Mutating a minibinder against pyridoxamine 5-phosphate oxidase

The starting design was a 65-residue, three-helix minibinder lying across strands and loops of pyridoxamine 5-phosphate oxidase from Actinomycetes. All structures and binding effects described here were computed, not measured.

Target sequence: MSTDDVAAILSLTDDECWEFLEGVRFGRLAVAPAGRIDLFPINLVARDGRIVFRTAEGTKLLSLTVDAAVAVEVDEVTGGQARSVVVHGTARALETSEEIEAAEALPLRPWIPTLKQIFVEVIPTELTGRAFALGPEPERW

Starting binder: MSEERIQEVEQLFLEALKKMFKKDGKSDEEAEAAFEERKEELREEIKDDPHLANQFDEFLRFMIQ

The binder's third helix covered target Phe26, Pro41 and Ile42, while its first two helices met the target loop from Arg109 to Thr114. Each trial was compared with the baseline, meaning the best design so far.

The first trial was F35Y/Q55Y. Binder Phe35 had no consistent target contact, whereas Gln55 touched target Val24 and Phe26 and hydrogen-bonded to the Arg25 backbone. Predicted affinity was lower, and the variant could not be placed reliably. Tyrosine may have been too bulky to preserve that hydrogen bond, though neither mutation was tested alone.

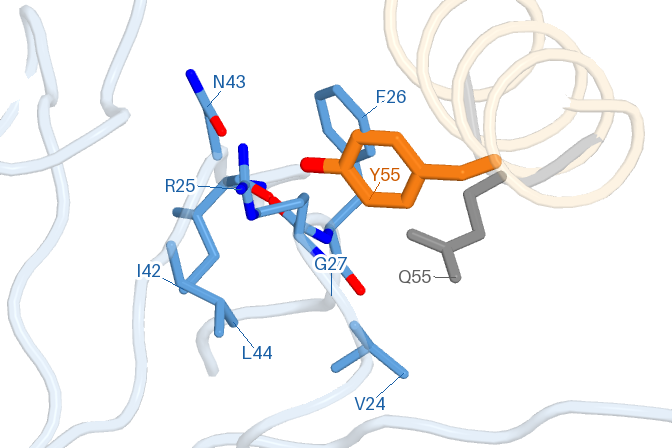
Q55Y is overlaid on the earlier pose, with the old side chain gray, the new one orange and target residues, including Val24, Arg25 and Phe26, blue. Only one of the repeated predictions is pictured each time, with dashes for its possible hydrogen bonds; the text follows the consensus of the predictions, so the two can differ.

L17V/F62R changed binder Leu17, which rested on target Ile112, and binder Phe62, which lay against target Arg28, Leu39 and Pro41. The pair was computed to be unfavorable and gave no dependable pose. Valine's shorter reach or a positive charge near target Arg28 could have been responsible.

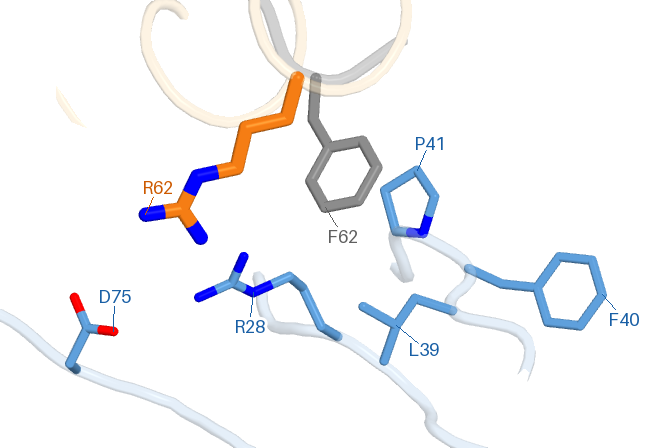
F62R is shown with target Arg28, Leu39, Phe40 and Pro41.

Q55T replaced only the binder glutamine bonded to the backbone of target Arg25. The modelled interface deteriorated, leaving the binder's placement uncertain. Like tyrosine, threonine lacks glutamine's flexible, amide-tipped arm, which this site may have needed.

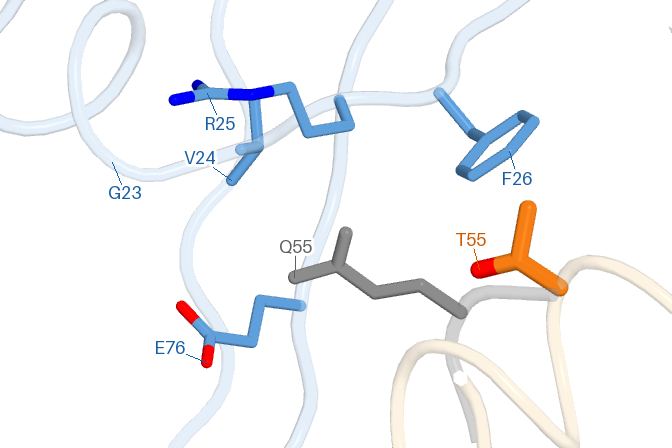
Q55T appears beside target Val24, Arg25 and Phe26.

F56I altered the binder ring touching target Phe26 and Trp111. Predicted affinity fell, and no trustworthy pose emerged. A branched aliphatic side chain probably fitted these aromatic neighbors less well than a flat ring.

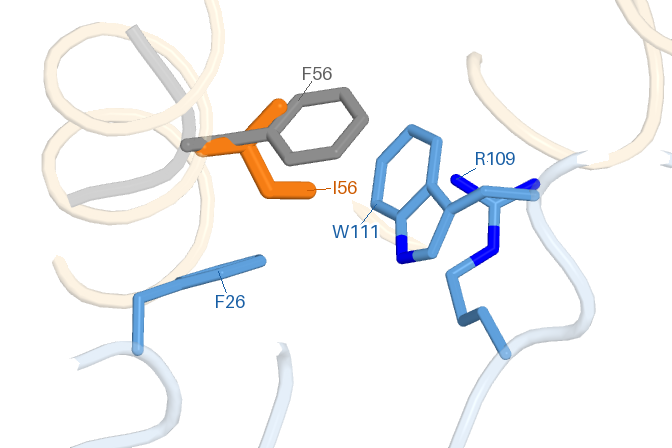
F56I is drawn with target Phe26, Arg109 and Trp111.

L52I/F56I combined that mutation with one at binder Leu52, which leaned on target Arg25. This was also computed to be unfavorable, again without a reliable pose. Moving the branch point at position 52 evidently did not make up for the missing ring.

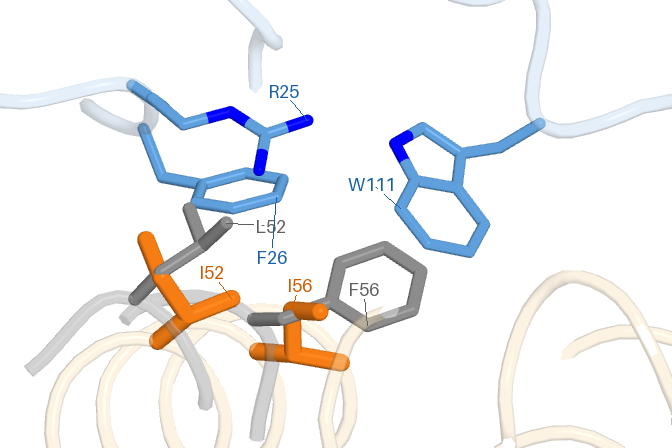
L52I/F56I is shown near target Arg25, Phe26 and Trp111.

M20A shortened a methionine in the binder's first helix that pressed against target Ile112. Predicted affinity was higher, and M20A entered the baseline. Ala20 only grazed target Ile112 and Thr114, and binder Glu45 stopped packing against target Arg109. The contacts did not explain the gain, although less bulk may have let the target loop settle better.

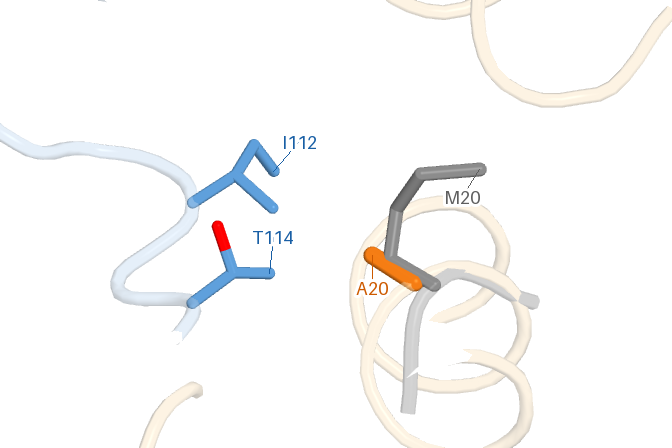
M20A appears with target Ile112 and Thr114.

F21L exchanged the binder ring lying on target Pro113 for leucine. The modelled interface deteriorated. Leu21 kept no lasting contact, binder Asp24 left target Thr114 and binder Phe62 left target Phe40, although binder Glu45 regained target Arg109. Aromatic faces stack well on proline, an interaction leucine presumably could not replace.

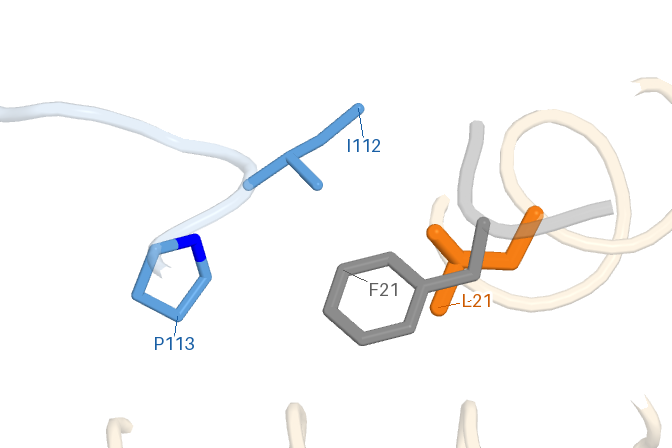
F21L is drawn beside target Ile112 and Pro113.

L60F enlarged a residue in the binder's third helix that only brushed target Ile112. The mutation was computed to be favorable and was kept alongside M20A. Phe60 now rested against Ile112, suggesting that the ring filled a hydrophobic gap. Elsewhere, binder Glu37 gained a salt bridge to target Arg109, binder Arg38 traded target Pro113 for Arg109, and binder Glu45 and Leu52 lost packing on target Trp111 and Arg25, respectively.

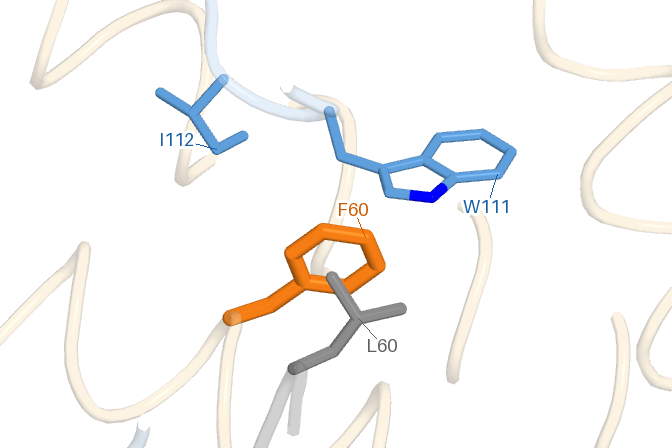
L60F is shown with target Trp111 and Ile112.

L42F made the same exchange in the second helix, where binder Leu42 met target Trp111. Predicted affinity was lower. Phe42 still touched Trp111, as binder Glu45 now did, but binder Glu37 lost its salt bridge, and binder Arg38 lost its packing on target Arg109 and its hydrogen bond to the Pro110 backbone. The extra bulk may have nudged the loop away.

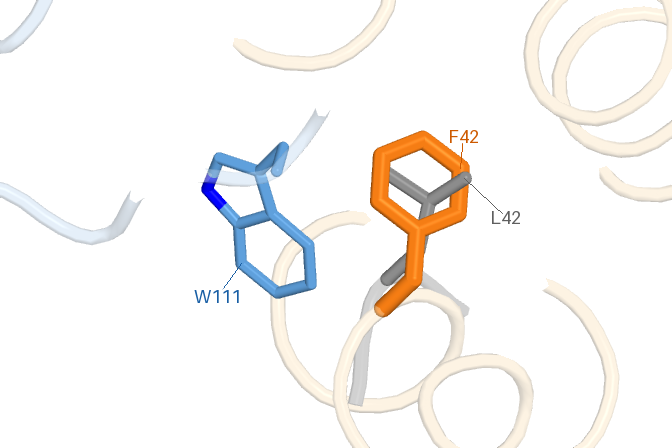
L42F appears next to target Trp111.

A16M/L17F enlarged binder Ala16 and Leu17, both in contact with target Ile112. The modelled interface deteriorated sharply, and no convincing pose remained. Crowding around Ile112 was a plausible cause, but it could not be assigned to either mutation.

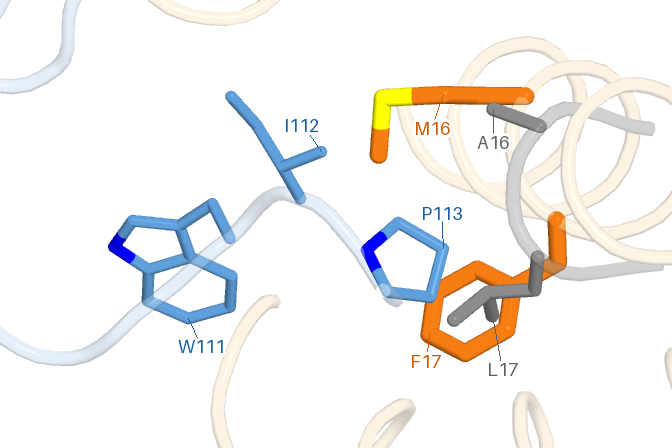
A16M/L17F is drawn with target Trp111, Ile112 and Pro113.

D24K reversed the charge of binder Asp24, which touched target Thr114 and Leu115 and hydrogen-bonded to the Leu115 backbone. Predicted affinity dropped. Lys24 retained only the packing on Leu115, binder Glu37 lost its salt bridge, and binder Phe59 came off target Ile42 and Asn43. Lysine cannot accept a backbone hydrogen bond as aspartate can, which likely loosened an anchor.

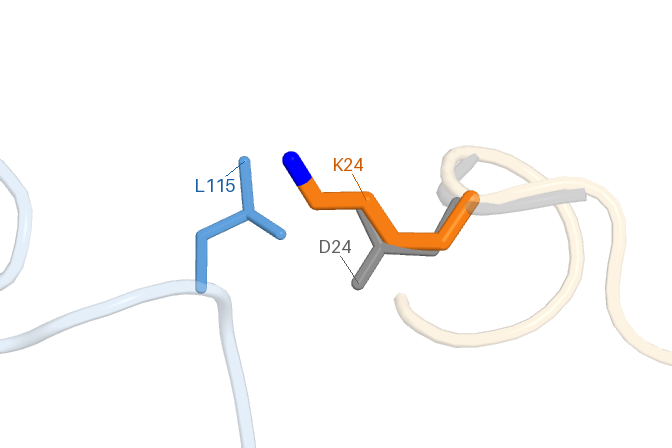
D24K is shown by target Leu115, with the old binder superimposed on the new pose.

R38E reversed another charge. Binder Arg38 lay against target Trp111 and the similarly charged Arg109, and hydrogen-bonded to the Pro110 backbone. The mutation was computed to be strongly unfavorable. Glu38 formed a salt bridge with Arg109, but binder Glu37 lost its own, and the arginine's packing and hydrogen bond vanished. Those interactions apparently outweighed any repulsion they entailed.

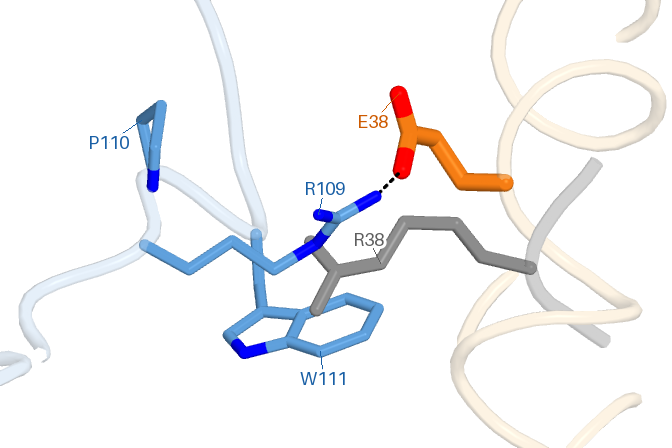
R38E appears with target Arg109, Pro110 and Trp111.

F21I/F62L replaced binder Phe21, on target Pro113, and binder Phe62, by then on target Phe40 and Pro41. Predicted affinity was far lower, and the binder had no well-defined position. Lost stacking on the prolines was a likely reason, consistent with F21L, though each mutation's share was unknown.

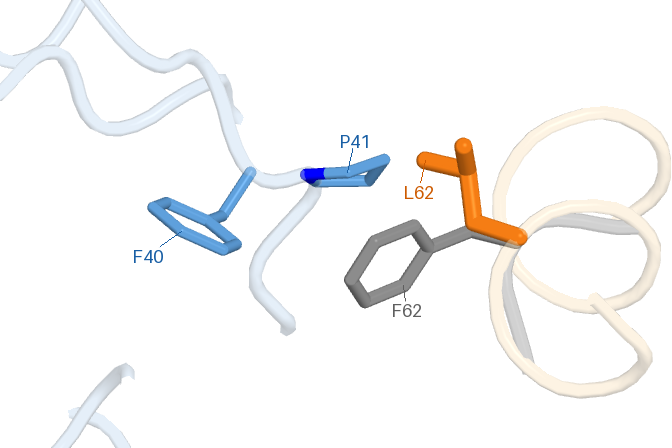
F62L is overlaid on the earlier pose beside target Phe40 and Pro41.

E45R changed binder Glu45, which in this baseline formed a salt bridge with target Arg25. The modelled interface deteriorated, and the pose shifted. Arg45 reached target Phe26 and Trp111, and the third helix made some new contacts, but binder His51 lost contacts with target Asp75 and Glu76, and binder Glu37 lost its salt bridge. Replacing attraction to Arg25 with repulsion may have driven the shift.

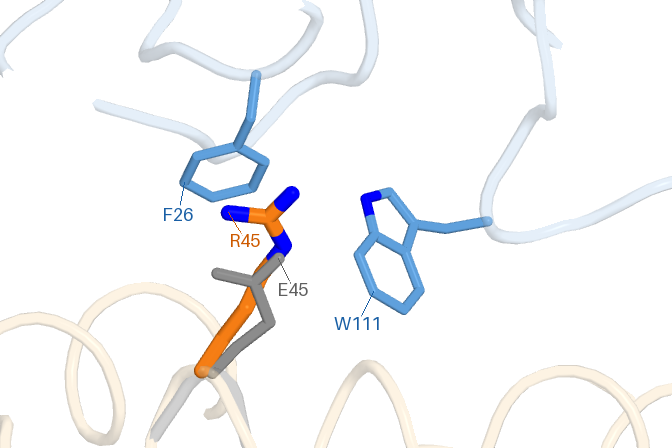
E45R is drawn with target Phe26 and Trp111, with the old binder superimposed on the new pose.

F62Y/M63N added a hydroxyl to the binder ring on target Phe40 and Pro41 and replaced the binder methionine touching target Ile112. The modelled interface improved, and both mutations were carried forward. Tyr62 kept the ring's contacts, while Asn63 only skimmed Ile112. No new contact accounted for the gain, and neither mutation could be credited alone, though relief of crowding near Ile112 was possible.

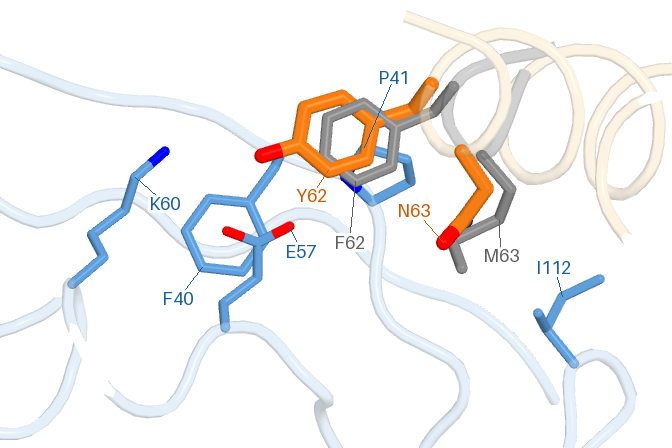
F62Y/M63N is shown with target Phe40, Pro41, Glu57, Lys60 and Ile112.

D24H/L42V altered binder Asp24, bonded to the backbone of target Leu115, and binder Leu42, on target Trp111. The combination was computed to be unfavorable. Val42 still met Trp111, while His24 touched only target Thr114. The missing hydrogen bond echoed D24K, although the smaller valine may also have contributed.

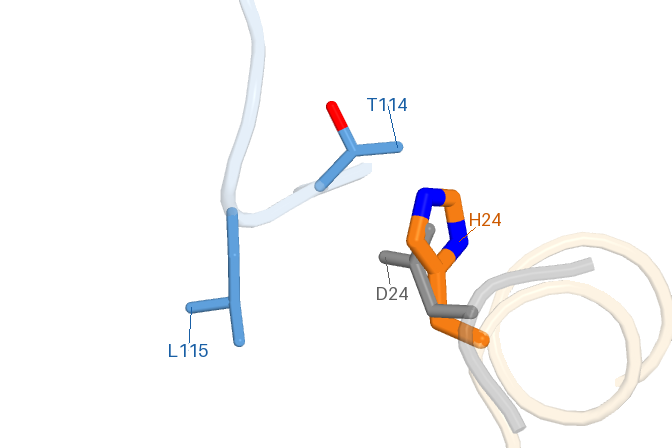
D24H appears beside target Thr114 and Leu115.

The best design overall carried M20A/L60F/F62Y/M63N. Its predicted affinity was far higher than the starting design's, and its interface was modelled with confidence.

Final binder: MSEERIQEVEQLFLEALKKAFKKDGKSDEEAEAAFEERKEELREEIKDDPHLANQFDEFFRYNIQ

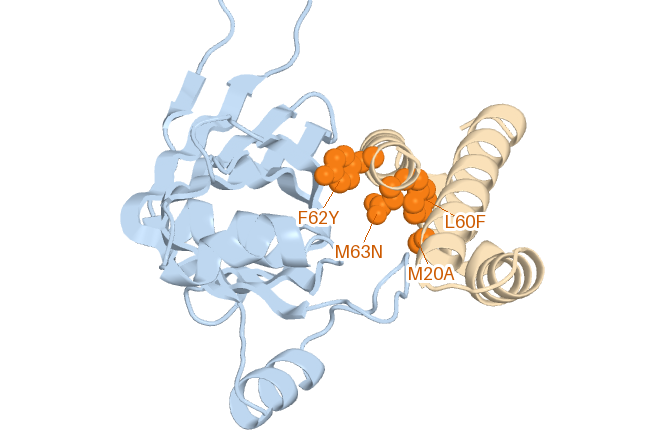
The final complex is shown with the target pale blue, the binder pale orange and the M20A/L60F/F62Y/M63N side chains as orange spheres.

Against this target, the predictions favored aromatic binder residues on exposed rings and prolines: Phe56 on target Phe26 and Trp111, Phe21 on target Pro113, and a ring at position 62 on target Phe40 and Pro41. Binder Phe13, Glu41, His51 and Phe59 also carried the interface but were never varied. Around target Ile112, the placement of bulk seemed to matter, with the preferred binder combining Phe60 and Leu17 with small residues at 16 and 20 and asparagine at 63. Leucine suited binder position 42, beside target Trp111.

Among polar residues, the predictions favored keeping binder Asp24, Arg38 and Gln55, which hydrogen-bonded to the target backbone, and an acidic residue at 45 facing target Arg25. They argued against trading interface rings for aliphatic side chains, crowding the target loop, or reversing a charge without considering what else that side chain did.